# Designing a minibinder against a bacterial thioredoxin-like protein

The target is a bacterial protein with a thioredoxin-like fold domain. Its site is a helical surface spanning K46 to E57, I95 to R110 and G119 to L124.

Target sequence: MKKVLFFTLMLGLATINFANAQDREMPELPVLKITKFSDYQCPACKYYGQMLDQAKEDFGERIEVIYKNYPLRMHQHANLAARAAEAAREQGKFIEMHEMIFTGQEQWSRGKAEAIFIGYAQDLDLDMDKFKQDLNSARLNRRVLADKREGTALGVNSTPTFFIDGKKVERLPQNYAGFKAMIESRMKY

Starting 64-residue binder: MSLTPEERERRAQASARAFLRGNGITDVDSPEARRFIASLAGVFDMSPDEARAILQRLLDEHRA

Backbone model:
């Protein structure tokens, strides 16, 4: 008597669950940190600020720009300008105020700086009661002076001074081609 | 982070309006206006001709 054993072959269908495809971005490159210690009343700070703005366009997310305040005592309105930019930062409009302050540098350097900065805040639709309060606050003045103390401790003694990944730039390039090449030489691929 | 050309122009216009509000110029070729045009062109990365055109248009709007 031969008993035929039926082997029931259970084929387990392995369902391959493809997780929802995550949006794949290009592999992230290291972000190069560029810190500018700057005085809003300094003509060279305006000049090199324009190069830095072009670098932000050319390098995009590959660079992170950090603006630090270094108002020089010889510049009558530099501390007030720094406080105006910080007051706009409190309302999410730092870059817009920063641009207006440098664009109008010659105009406000010669006279009615506070009234001009208040006008800029109005043009940016800021909360004007908050802006005026912040502009004159001890808190924002301490922030500006803390940046200056940090710069001094790092060897800043003139404006503008740049740091790239924490290393002081000892010689600023004379034009944008040189400035771009300096940044490219510090990129890590 | 890059500004579109349209956003760059809007920001440049804000600075130019602030300049005209603070200055009683009637001629974009005045020394004061020429220096401002150079500043506007530099900060917003545009040609001097583009910056001058922005200031001229805003000045014309004030006259109308």
């Amino acid at each position: 008597m031969k008993k035929v054993l039926f082997f029931t072959l259970m084929l387990g269908l392995a369902t391959i669950n493809f997780a929802n495809a995550q949006d794949r971005e290009m592999p992230e490159l290291p972000v190069l940190k560029i810190t500018k210690f700057s005085d809003y009343q300094c003509p060279a700070c305006k000049y090199y600020g324009q190069m830095l703005d072009q670098a932000k366009e050319d390098f995009g997310e590959r660079i992170e720009v950090i603006y630090k305040n270094y108002p020089l005592r010889m510049h009558q309105h530099a501390n007030l300008a720094a406080r105006a930019a910080e007051a706009a930062r409190e309302q999410g409009k730092f870059i817009e105020m920063h641009e207006m302050i440098f664009t109008g540098q010659e105009q406000w350097s010669r006279g009615k700086a506070e009234a001009i900065f208040i006008g800029y805040a109005q043009d940016l639709d800021l909360d004007m009661d908050k802006f005026k309060q912040d502009l004159n606050s001890a808190r924002l003045n301490r922030r500006v002076l803390a940046d200056k103390r940090e710069g001094t401790a790092l060897g800043v003694n003139s404006t503008p001074t740049f740091f790239i990944d924490g290393k002081k730039v000892e010689r600023l390039p004379q034009n944008y081609a040189g400035f771009k090449a300096m940044i490219e030489s510090r990129m890590k691929y | 982070m890059s500004l579109t050309p349209e956003e760059r122009e809007r920001r440049a216009q804000a600075s130019a309006r602030a300049f005209l509000r603070g200055n009683g110029i009637t001629d974009v070729d005045s020394p004061e206006a020429r220096r401002f045009i150079a500043s506007l062109a530099g900060v917003f990365d545009m040609s001097p001709d583009e910056a001058r055109a922005i200031l001229q248009r805003l000045l014309d709007e004030h006259r109308a």

All structures and binding changes here come from a computer model's assessment of predicted interfaces, not from measurement. Each design is built on the best so far, the incumbent, and compared with it.

## The face of helix 1

The first design changes S to I at position 15 and A to S at position 18. These helix 1 residues rest against the target's T103 and Y120, respectively. Once both changes are introduced, the predicted interaction weakens sharply, and no reliable pose emerges. I may crowd T103, or S may suit the aromatic ring less than A does; the pair cannot tell us which.

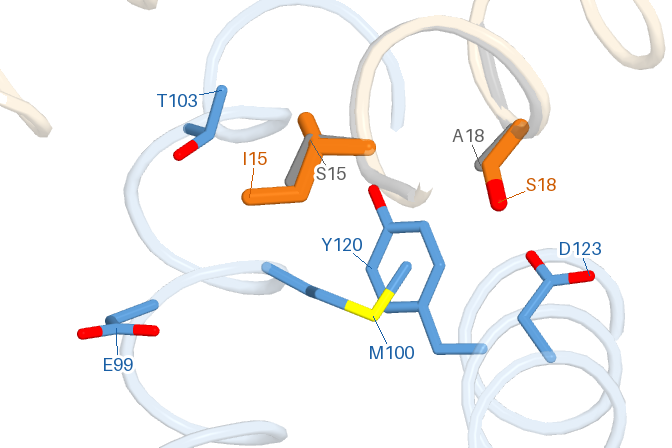
S to I at position 15 and A to S at position 18, overlaid on the earlier pose near T103 and Y120, with old side chains gray, new ones orange and target residues blue. In every panel, a dashed line is a polar contact in that particular model; the text goes by what most predictions agree on, which may be fewer bonds.

Next is R to N at position 11, where R lies against the target's E96 and forms salt bridges with E96 and E99. By the model's reckoning, this variant is a much weaker binder than the incumbent. Its placement is uncertain. Short, polar N probably replaces neither R's charge nor the packing of its hydrocarbon stem.

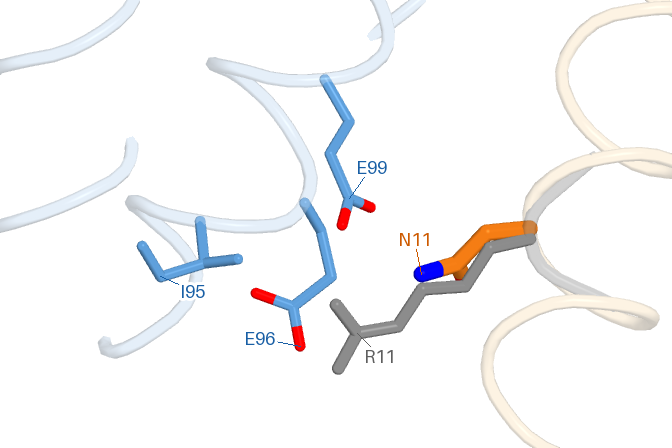
R to N at position 11, overlaid on the earlier pose near I95, E96 and E99.

## The face of helix 2

F to K at position 44 replaces a ring that sits against the target's E99 and T103. The variant's predicted grip is far looser than before, with no dependable pose. Although K could pair with E99, the broad nonpolar ring seems more valuable here.

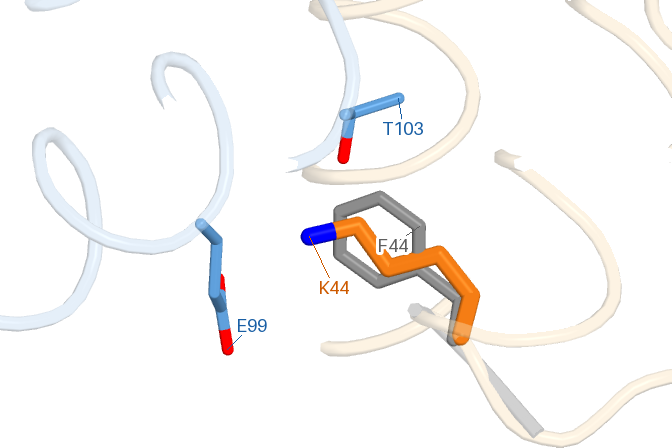
F to K at position 44, overlaid on the earlier pose beside E99 and T103.

Another design combines S to T at position 2, a loop residue grazing the target's E57, with R to L at position 35, which packs and pairs with E106 despite the target's positive R110 nearby. Computed affinity probably sinks far below the incumbent's. The model cannot place the binder reliably. Losing the E106 salt bridge is a plausible cause, but neither change is tested alone.

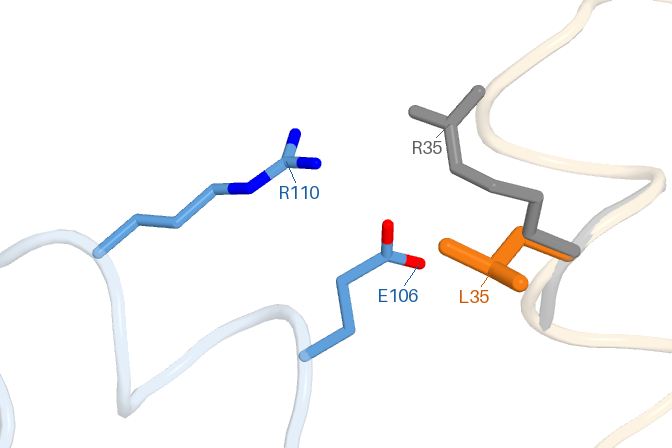
R to L at position 35, overlaid on the earlier pose near E106 and R110.

L to Y at position 40 alters a side chain nestled against the target's T103. With Y in place, the modelled interaction weakens greatly and the pose becomes uncertain. A larger ring with a polar tip probably fits poorly where helix 2 meets T103.

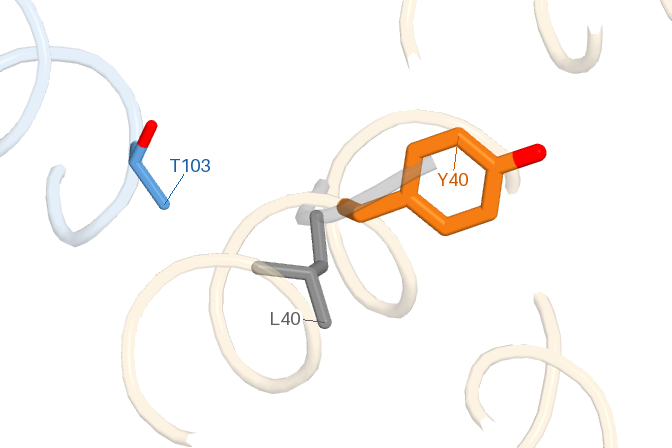
L to Y at position 40, beside T103.

## Around T103 and out to the rim

On helix 1, F to Y at position 19 comes with R to L at position 21. F brushes the target's Q107, and R forms a salt bridge with D123. The model rates this variant a far weaker binder and finds no convincing pose. L cannot pair with D123, though the added hydroxyl at position 19 may also matter.

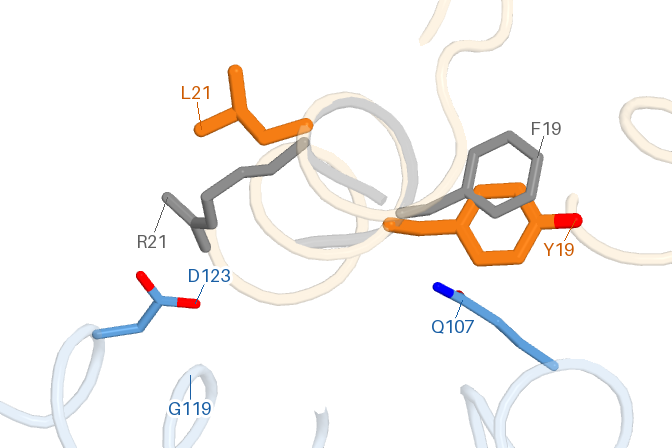
F to Y at position 19 and R to L at position 21, overlaid on the earlier pose near Q107, G119 and D123.

The next design has L to P at position 3, in a loop skimming the target's E57 and E99, and G to A at position 42, which just reaches Q50 from helix 2. Its predicted grip is looser than before, and its pose is unsettled. Such faint contacts do not explain the loss.

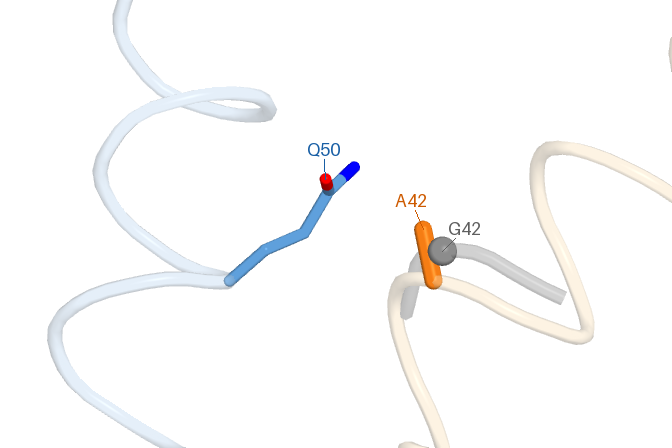
G to A at position 42, near Q50.

F to L at position 36 is then paired with L to Y at position 40; both original residues press on the target's T103. Predicted affinity probably falls well below the incumbent's, without a trustworthy pose. Y40 does comparable damage alone, so this says little about L36.

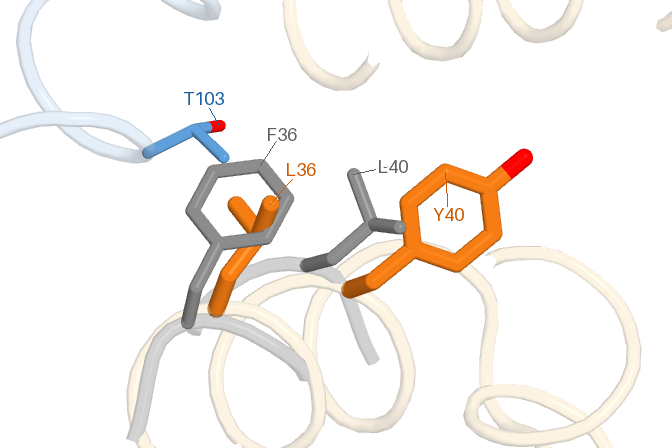
F to L at position 36 and L to Y at position 40, overlaid on the earlier pose around T103.

R to K at position 21 and F to E at position 36 alter the binder's contacts with D123 and T103, respectively. Together they greatly weaken the computed interaction, leaving no clear pose. K keeps the positive charge, so an acid replacing a packed ring is the likelier culprit, although K's shorter reach could contribute.

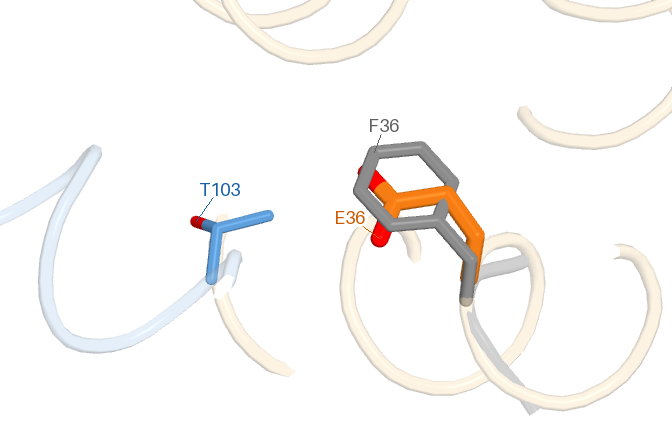
F to E at position 36, overlaid on the earlier pose beside T103.

## The loops and the D123 edge

M to H at position 1 is combined with S to D at position 30. Both sit in loops: M grazes the target's K56, while S has no consistent partner. By the model's reckoning, this variant is a stronger binder, and it becomes the incumbent. Neither new residue holds a lasting target contact, so the contacts leave the gain unexplained.

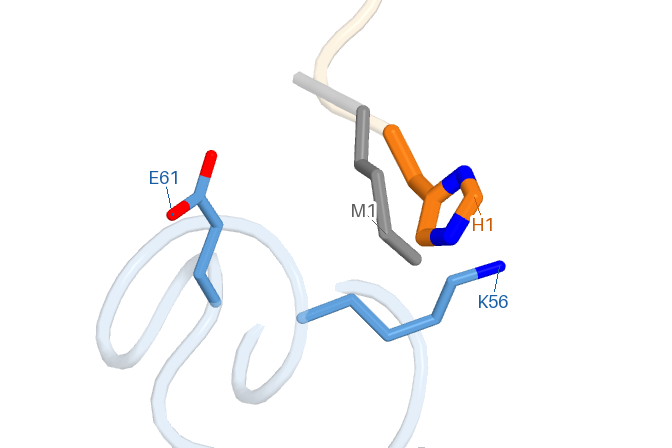
M to H at position 1, near K56 and E61.

Now come R to N at position 21 and F to V at position 36. In the incumbent, R pairs with the target's D123 and hydrogen-bonds to the G119 backbone, while F leans on T103. The modelled grip is much looser than before, with no reliable placement. Both replacements are smaller and N is uncharged, so either could leave its partners poorly engaged.

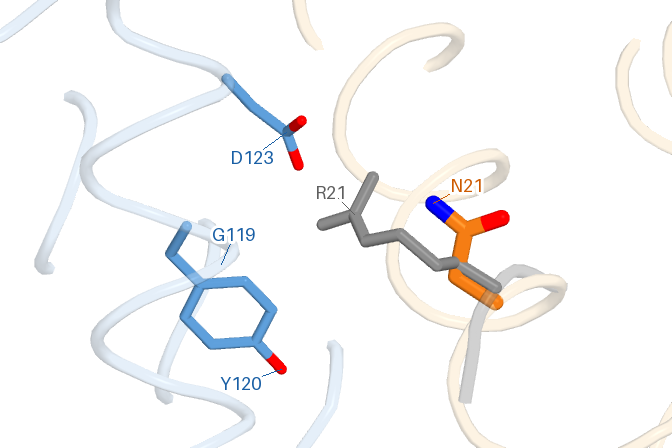
R to N at position 21, overlaid on the earlier pose near G119, Y120 and D123.

D to H at position 45 replaces a loop acid lying close to the target's equally negative E57. Predicted affinity probably rises far above the incumbent's, and the change is carried forward. H45 settles against the target's Q50 and D53. The gain likely combines relief from charge repulsion with new packing by the ring.

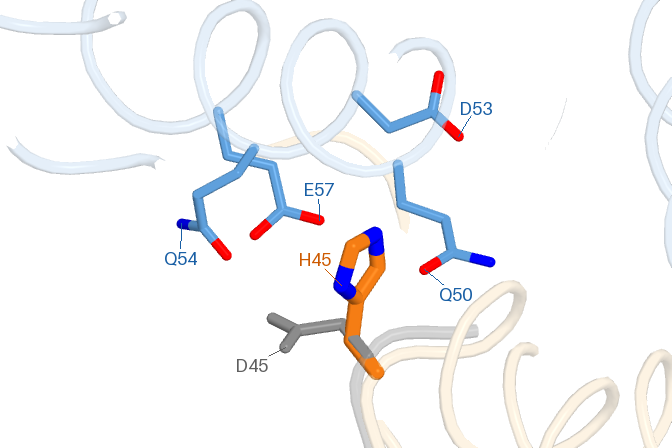
D to H at position 45, with Q50, D53, Q54 and E57.

## Polar contacts on both helices

S to V at position 39 replaces a hydroxyl that hydrogen-bonds to the target's K46 and the backbone of T103. Once V is introduced, the predicted interaction weakens drastically, and no firm pose remains. V cannot make those bonds, and its branched side chain may crowd the spot.

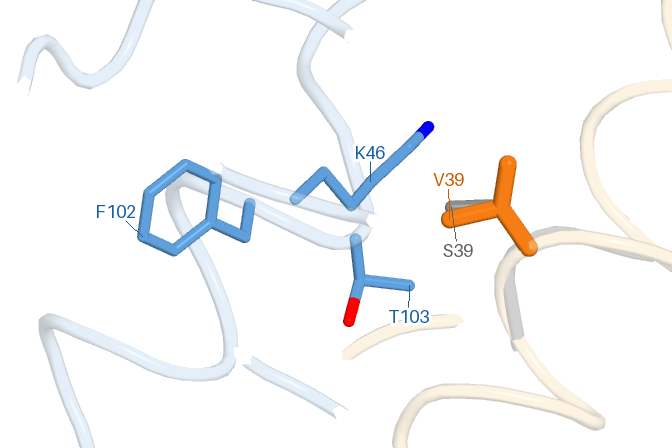
S to V at position 39, overlaid on the earlier pose near K46, F102 and T103.

R to V at position 11 revisits the residue that packs on the target's E96 and pairs with E96 and E99. The model judges this variant a stronger binder, making it the incumbent. V11 sits against E96 and M100, and the binder's L3 now meets I95 and E96. Meanwhile, the binder's E7 comes near the like-charged E96, and F19 loses a backbone hydrogen bond to Q107. Nonpolar packing apparently more than repays the lost salt bridges, something polar N presumably cannot offer.

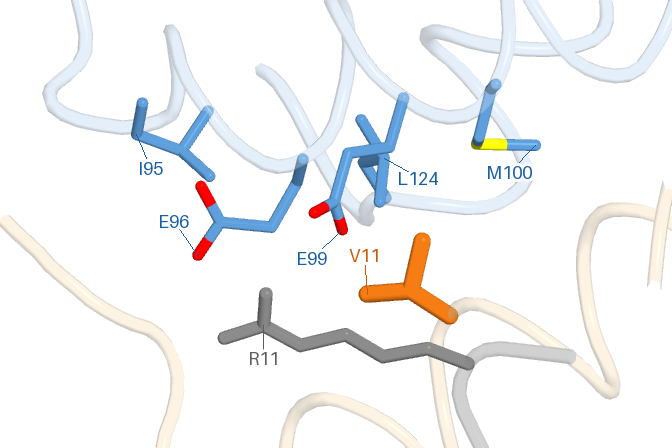
R to V at position 11, with I95, E96, E99, M100 and L124.

R to A at position 21, on its own, removes the side chain that pairs with the target's D123. The predicted grip is far looser than before, and the pose is uncertain. This suggests that the salt bridge is an anchor, and that losing R21 could have hurt the earlier paired designs too.

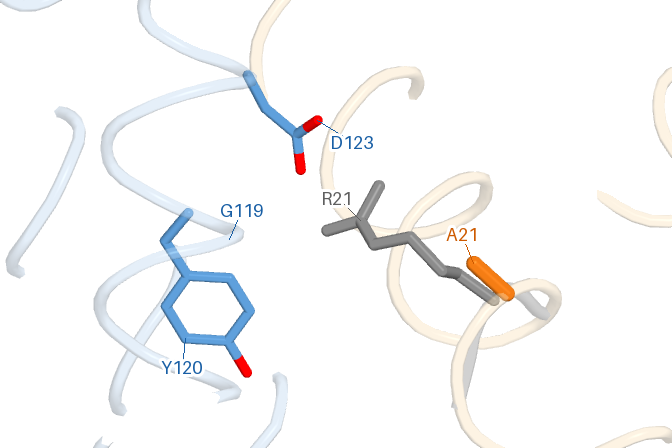
R to A at position 21, overlaid on the earlier pose near G119, Y120 and D123.

## What the target wants

The best design carries M to H at position 1, R to V at position 11, S to D at position 30 and D to H at position 45. It is predicted to bind far better than the start, with a confidently modelled interface.

Its sequence: HSLTPEERERVAQASARAFLRGNGITDVDDPEARRFIASLAGVFHMSPDEARAILQRLLDEHRA

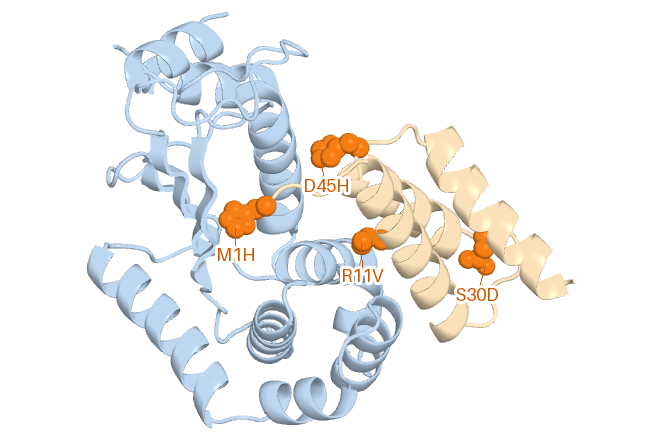
The whole final complex, with the target pale blue, the binder pale orange and side chains that differ from the start as orange spheres.

The predictions favor a close, mostly nonpolar fit around the target's T103, supplied by the binder's S15, F36, L40, V43 and F44. They also favor a small hydrogen-bonding S39 facing K46, R21 paired with D123, nonpolar V11 against E96 and M100, and H45 against Q50 and D53. Keeping A18 at Y120 and R35 at E106 looks prudent, though these, like S15 and F36, are only changed in pairs.

The model disfavors polar N at position 11, A at 21, V at 39, bulky Y at 40, charged K at 44 and an acid at 45. Even on this acid-rich surface, salt bridges differ in worth: the one at D123 appears important, while those at E96 and E99 can be traded for better packing.